Target, a conserved domain protein from Mycobacteriales (possibly a single domain of it): MEPADDRLLTIPEAIQALRISRTHFFRLKRRGEIVGMRLGHRILIPAREITRLINENYHPPSSGG

Starting antibody Fv: VH: QVQLVQSGAEVKKPGSSVKVSCKASGGSIRASTVSWVRQAPGQGLEWMGWIFPLLDKTNYAQKFQGRVIITADESSNTAYMELNSLKSEDTAVYYCAKEPTPSDESDDDTNINALAIWGQGTMVTVSS VL: DIVLTQTPLSLPVSLGDQASISCRSSQSLVNIDGDNSLHWYLQKPGQSPKLLIYKASNRYSGVPDRFSGSGSGTDFTLKISRVEAEDLGVYFCSQDLYYGPITFGAGTKLELK

Predicted complex (target, then binder):
């Protein structure tokens, strides 16, 4: 029914996909740099959000600054 | 416990193609990368590319760009690697390998990301 | 691509010896979180590679504590405190910094004198 880019990842799956620590992931999420959705008691991350972040950068967002 | 089982050995002629399968059991391939790594006789390991099925995203080593196609079928929990325009230099053992499946129960801030799970390898021989 | 240079390429040992294998990277392997994206594998004759150490210093599940990894940035070392027969084989370092191409070192063959 849904295309692959409408699919959802759990937070552990998203963290692994982005190649970052759990601590860094939640920092980005608090800044609004990673947008999730709530489904009941769980926070899930759209696959398109992960793909966007990967495509915009070879690595997690440039935070060298 | 995740296991990867690959299709059997193949003998091919130059100019032909090969498609090797990698079926996973004990866990899904959908939410992590599956890599293909080859090893020519007496040689080291050479990464060919990976697929991330859930993201429908692939990445190929430059050396194989244009000759390799990596796909996945989530319904059969199987990844595939197709290598075209085979040459004698492509004679090698071809491995699939994947990173571990993420777990919600871990409070550990450390991701493994490394290739922890390997298939048994598939010998592909290219000769005239 | 990031080049990994392993030394030595061949390491003859006697059982019970300490062994040390070096991996040098052409560029820093430190990611945004300060983790080193450098891993160690062992391939025994006729077998698939097995993960030993991930992110420079973390032993993978089931790996004996005689294996230890160290280093940061561009210089990494795998140490075996007391070589046993089952440790013989070829050791590879590998990097997977972000989503760039994964690369491997050429391998170090640990073999009996």
């Amino acid at each position: 029914m849904e295309p692959a880019d409408d699919r959802l990842l759990t937070i552990p799956e998203a963290i692994q996909a982005l190649r970052i620590s759990r601590t860094h992931f939640f920092r980005l999420k608090r800044r609004g740099e990673i947008v999730g959705m709530r489904l009941g008691h769980r926070i899930l991350i759209p696959a398109r959000e992960i793909t966007r972040l990967i495509n915009e950068n070879y690595h997690p967002p440039s935070s060298g600054g | 416990q995740v296991q990867l089982v690959q299709s059997g050995a193949e003998v091919k002629k130059p100019g032909s193609s090969v498609k090797v399968s990698c079926k996973a059991s004990g866990g899904s391939i959908r939410a992590s990368t599956v890599s293909w790594v080859r090893q020519a006789p007496g040689q080291g390991l050479e990464w060919m590319g990976w697929i991330f099925p859930l993201l429908d995203k692939t990445n190929y080593a430059q050396k194989f760009q244009g000759r390799v196609i990596i796909t996945a079928d989530e319904s059969s929990n199987t990844a595939y690697m197709e290598l075209n325009s085979l040459k004698s230099e492509d004679t090698a053992v071809y491995y699939c390998a994947k990173e571990p499946t993420p777990s919600d129960e871990s409070d550990d801030d450390t991701n493994i990301n490394a290739l922890a799970i390997w298939g048994q390898g598939t010998m592909v021989t290219v000769s005239s | 691509d990031i080049v990994l240079t392993q030394t030595p390429l061949s390491l003859p040992v006697s059982l019970g010896d300490q062994a040390s294998i070096s991996c040098r990277s052409s560029q820093s392997l430190v990611n945004i979180d300060g983790d080193n994206s450098l891993h160690w594998y062992l391939q025994k004759p006729g077998q698939s590679p097995k993960l030993l150490i991930y992110k420079a210093s973390n032993r993978y599940s089931g790996v004996p504590d005689r294996f230890s990894g160290s280093g940061s940035g561009t210089d990494f070392t795998l140490k075996i405190s007391r070589v046993e027969a089952e440790d013989l084989g070829v050791y590879f370092c590998s990097q997977d910094l972000y989503y760039g191409p994964i690369t491997f070192g050429a391998g170090t063959k640990l073999e009996l004198k």

The site spans a helical face (E13, Q16, A17), a nonpolar helical patch (A47, I50, I54), and loops carrying R7, L9, R19 to S21, and P60. Binder residues are marked HC (heavy chain) or LC (light chain) and numbered sequentially along each chain; unmarked residues are the target's. All structures and effects come from computational prediction, not measurement.

Relative to the starting baseline, HC L55->K/HC D56->L/LC Y99->L seems, in the prediction, to strongly disfavor complex formation. HC L55 in CDR-H2 rests against A47 and I50, LC Y99 in CDR-L3 meets I54, and HC D56 has no lasting contact. The variant cannot be placed reliably. Burying a lysine's charge is a plausible cost, but the mutations cannot be separated.

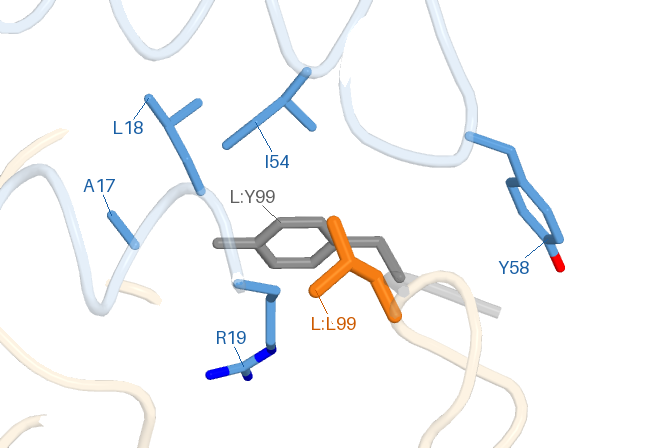
LC Y99->L, overlaid on the earlier pose near R19 and I54, with the old side chain gray, the new one orange and target residues blue. The close-ups each come from a single predicted structure, whose polar contacts are dashed; the text goes by what most predictions agree on, which may be fewer bonds.

With HC L55->S/LC Y98->M, predicted affinity falls far below the baseline's, and the binding mode is uncertain. LC Y98 only grazes R19 and P60. Small, polar serine would leave A47 and I50 uncovered, so suspicion again falls on HC 55, without proof.

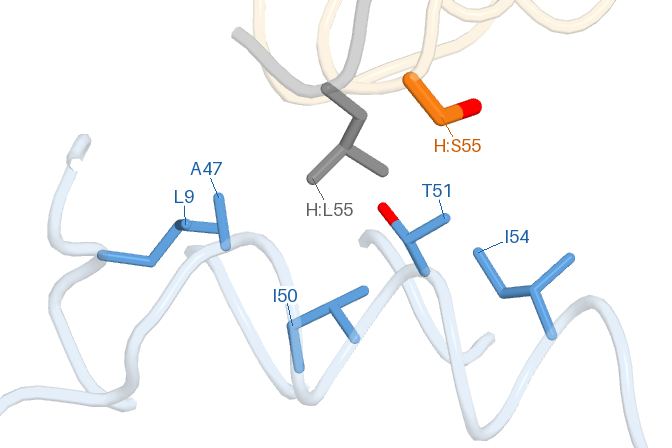
HC L55->S near L9, A47 and I50.

The binder with HC S32->D/LC Y99->F is predicted to underperform the baseline badly, and it finds no dependable pose. HC S32 in CDR-H1 just brushes Q16, and aspartate adds charge there. Phenylalanine keeps the ring that meets I54 but lacks the hydroxyl. Either could be responsible.

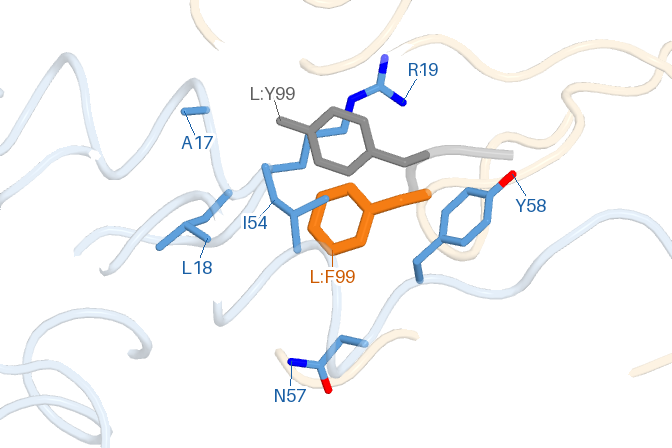
LC Y99->F near A17, R19 and I54.

The binder bearing HC T101->S is predicted to engage the target more tightly than the baseline does, and it becomes the new baseline. The CDR-H3 threonine skims Q16, whereas serine makes no sustained contact, and HC L55 now also reaches L9. Losing a methyl between two prolines may let the loop settle better, though the contacts do not establish why.

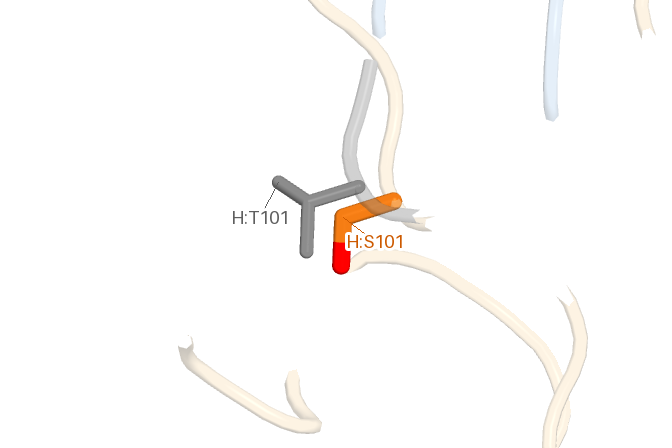
HC T101->S, with no target residue close enough to draw.

Bottom line on HC S32->D alone: much poorer predicted binding, with no trustworthy pose. This mutation could therefore account for the earlier loss with LC Y99->F. Serine's contact with Q16 is marginal, so the problem may be fitting a larger, charged group at the edge of the interface.

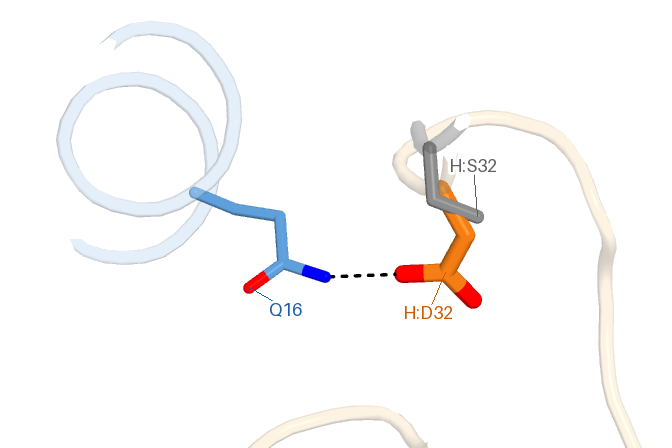
HC S32->D beside Q16.

With HC A31->V/HC L55->V/LC D33->E, modelled binding drops steeply and the pose becomes unreliable. HC A31 sits against E13, HC L55 covers L9, A47 and I50, and LC D33 in CDR-L1 hydrogen-bonds to S21 and H24. Each mutation preserves chemistry but alters size, which suggests a close fit at one or more of these positions.

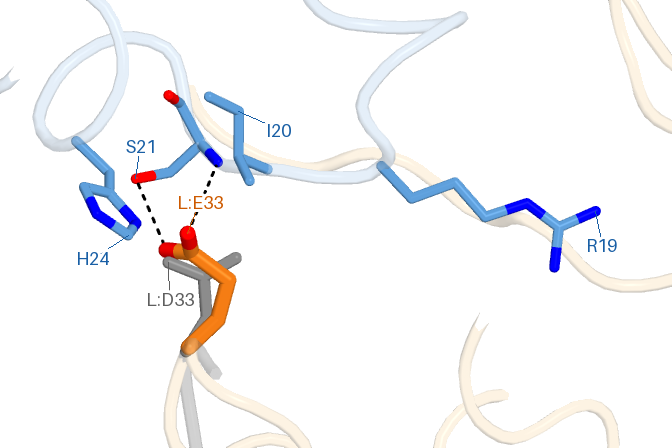
LC D33->E near I20, S21 and H24.

Relative to the baseline, LC D33->Y is predicted to disfavor complex formation. Tyrosine lies against I20 and H24 but gives up the hydrogen bonds to H24 and to the side chain and backbone of S21. LC I32 also loses H24, and HC L55 loses L9. A new backbone hydrogen bond between LC D96 and R19 does not compensate, so this loop appears to prefer a compact acceptor to a ring.

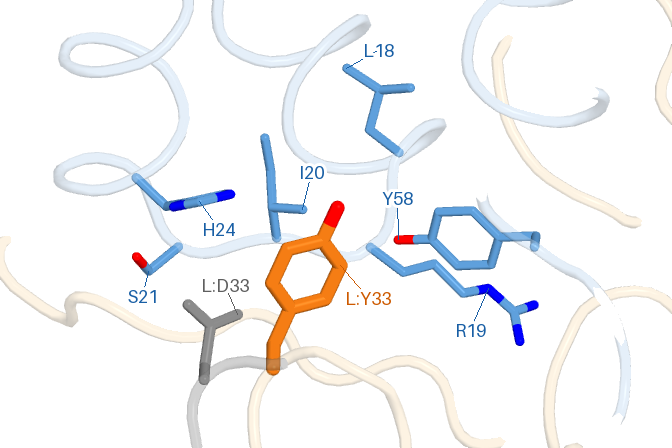
LC D33->Y near I20, S21 and H24.

For HC L54->V/LC D96->T, computed affinity roughly matches the baseline, which is retained. The shorter valine keeps R7 and L9 but no longer reaches E13. In CDR-L3, threonine replaces a salt bridge to R19 with a backbone hydrogen bond. HC R30 gains a hydrogen bond to the L8 backbone while HC E99 loses its bond to Q16, so gains and losses may cancel.

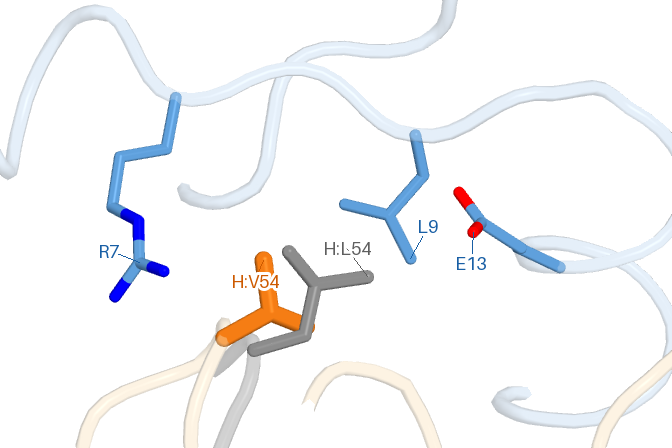
HC L54->V near R7, L9 and E13.

The binder with HC R30->G/HC D56->W/HC N113->D is expected to fall far short of the baseline, and its placement is unresolved. Glycine cannot make HC R30's salt bridge to E13. Tryptophan adds bulk where HC D56 skirts A4, and aspartate adds charge where HC N113 brushes Q16 and R19. No single cause can be assigned.

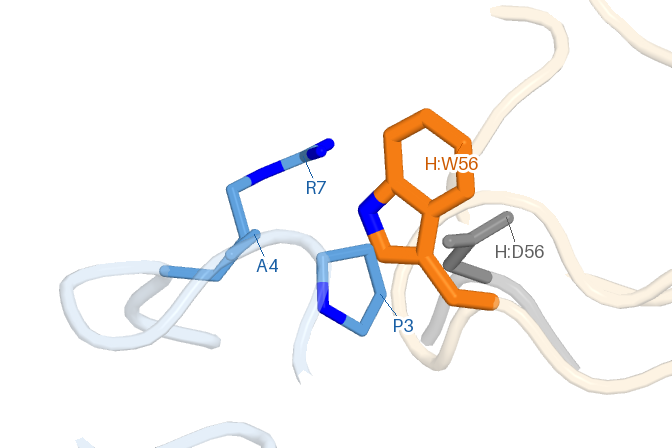
HC D56->W near P3, A4 and R7.

The binder bearing HC L54->Q/LC Y99->I is modelled to engage the target far less tightly than the baseline does, with no settled orientation. Glutamine puts a polar amide against L9, where leucine and valine both fit. Isoleucine cannot reproduce LC Y99's hydroxyl hydrogen bonding or its broad ring; in the baseline, that residue bonds to the A17 backbone and lies against R19 and I54. Both mutations may contribute.

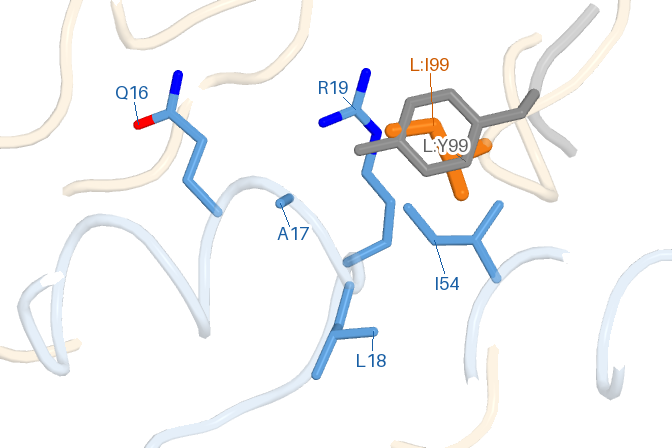
LC Y99->I near A17, R19 and I54.

Bottom line on HC S103->L/HC D109->Y/LC Y99->M: poorer predicted binding. HC S103 grazes P12, and leucine there finds no stable partner. Tyrosine at HC 109 leans against P12 and R22 but loses the hydrogen bonds to R22 and T23. Methionine keeps R19 and I54 but drops the bond to A17, and the LC D96 salt bridge to R19 disappears. Nonpolar contact seems not to repay these combined polar losses.

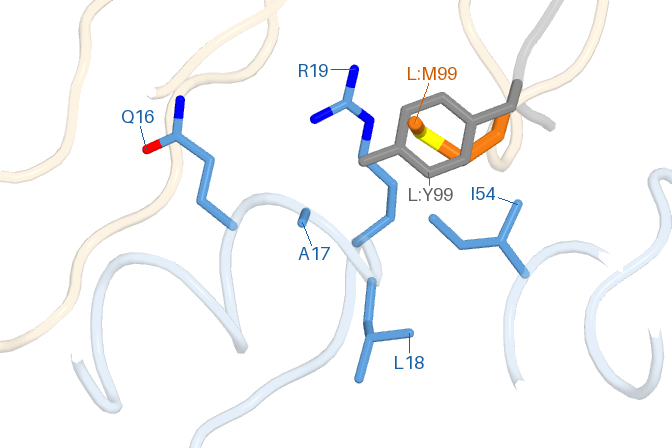
LC Y99->M near A17, R19 and I54.

With HC R30->Y, binding drops, according to the model. The CDR-H1 arginine sits close to the like-charged R7 but forms a salt bridge with E13. Tyrosine removes that repulsion and both stacks against and hydrogen-bonds to R7, yet it gives up the salt bridge. Pairing with E13 appears to be worth more.

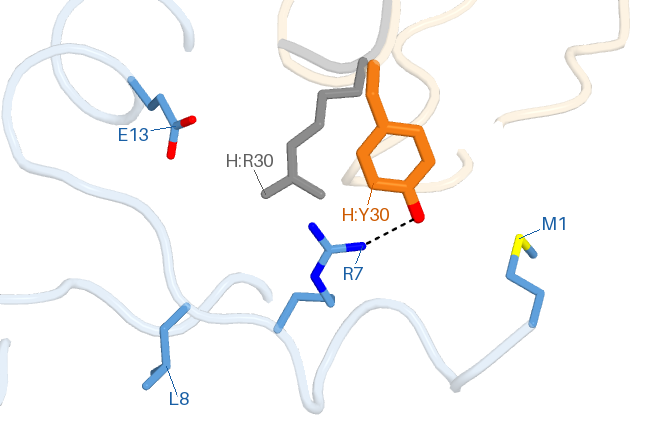
HC R30->Y near R7 and E13.

Relative to the baseline, HC D109->N/LC Y98->F/LC Y99->R is predicted to favor complex formation, and it is carried forward. Asparagine at HC 109 lets go of R22 and T23, so those hydrogen bonds are dispensable in this combination. The LC 98 ring shifts from P60 to H59. LC R99 keeps contact with R19 and I54, probably through its long aliphatic stem, despite the like charge of R19. HC F52 gains Q16, while HC N113 and LC D96 gain backbone hydrogen bonds with R19. That rearrangement may explain the gain, but no mutation can take sole credit.

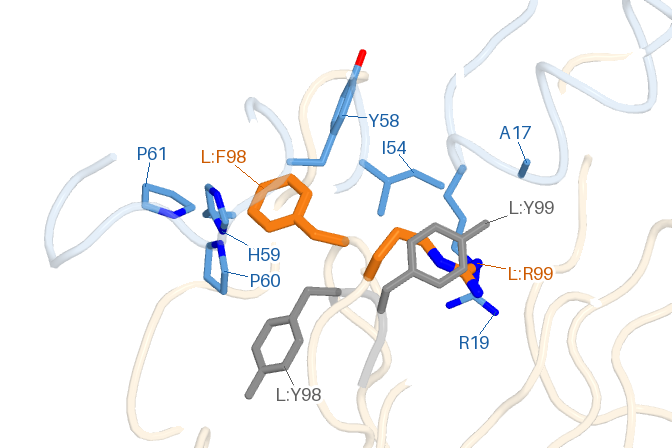
LC Y99->R/LC Y98->F near R19, I54 and H59.

With HC N113->D/LC F98->T, predicted affinity decreases sharply from the new baseline. HC N113 in CDR-H3 lies along R19 and makes a backbone hydrogen bond with it; aspartate only skims Q16 and R19, despite the complementary charge. Threonine loses the ring's contact with H59. HC T33 gains a hydrogen bond to R19, but LC D96 loses its own and LC R99 slips away from R19. A looser fit around this arginine may be the cost, along with the missing ring.

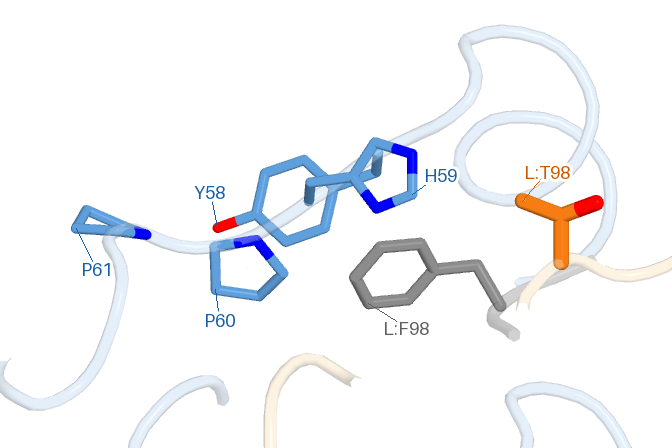
LC F98->T near Y58, H59 and P60.

The binder with HC T33->H/HC K57->Y is predicted to outbind the baseline, and it is kept. HC T33 in CDR-H1 hardly reaches R19, whereas histidine fits against both A17 and R19, and HC W50 also meets R19. Tyrosine at HC 57 keeps I54 and gives up lysine's hydrogen bond to N55. LC D33 loses I20, LC D96 its backbone bond to R19, and LC R99 its contact with R19. Rings plausibly suit both the flat arginine group and the nonpolar I54, though neither mutation is tested alone.

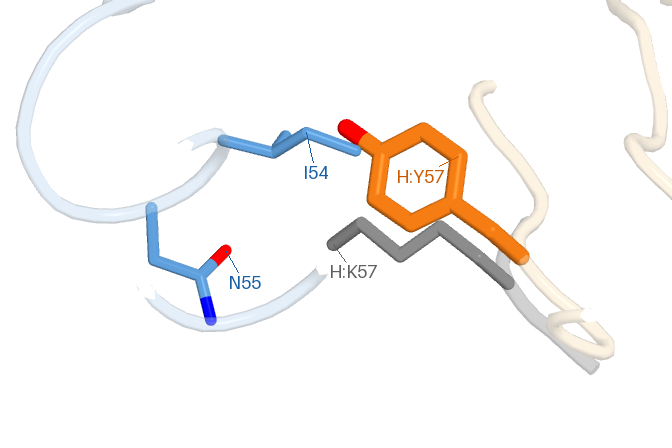
HC K57->Y beside I54 and N55.

The best design overall carries HC T33->H/HC K57->Y/HC T101->S/HC D109->N/LC Y98->F/LC Y99->R. Its predicted binding is far better than the start's, and its interface is modelled with confidence.

Final sequence: VH: QVQLVQSGAEVKKPGSSVKVSCKASGGSIRASHVSWVRQAPGQGLEWMGWIFPLLDYTNYAQKFQGRVIITADESSNTAYMELNSLKSEDTAVYYCAKEPSPSDESDDNTNINALAIWGQGTMVTVSS VL: DIVLTQTPLSLPVSLGDQASISCRSSQSLVNIDGDNSLHWYLQKPGQSPKLLIYKASNRYSGVPDRFSGSGSGTDFTLKISRVEAEDLGVYFCSQDLFRGPITFGAGTKLELK

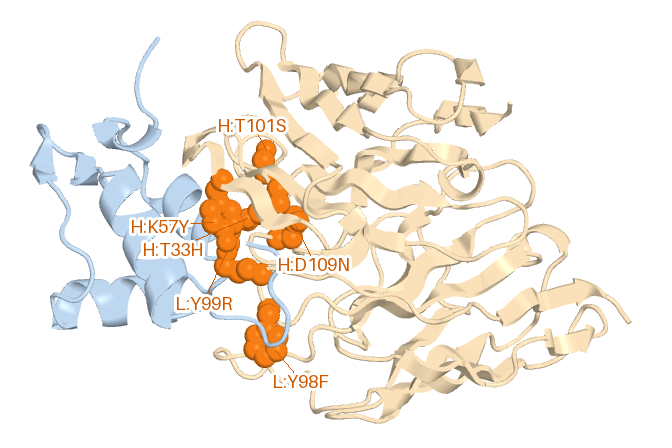
The final complex, with the target pale blue, the binder pale orange and side chains that differ from the start as orange spheres.

The predictions favor surrounding R19 with rings (HC H33, HC W50), acidic partners (HC E99, LC D96) and a neutral HC N113. They favor nonpolar cover for L9, A47, I50 and I54 from HC L54, HC L55 and HC Y57, with HC F52 against Q16 and A17. In the best design, LC F98 meets P61, while the long LC R99 reaches I54 and Y58 and hydrogen-bonds to the A17 backbone.

Single mutations give the clearest preferences: arginine at HC 30 for E13, aspartate at LC 33 for S21, and serine at HC 101. Avoid aspartate at HC 32 and tyrosine at HC 30 or LC 33. Polar or shorter residues at HC 55, glutamine at HC 54, aspartate at HC 113 and purely nonpolar residues at LC 99 also look unfavorable, though they appear only alongside other mutations.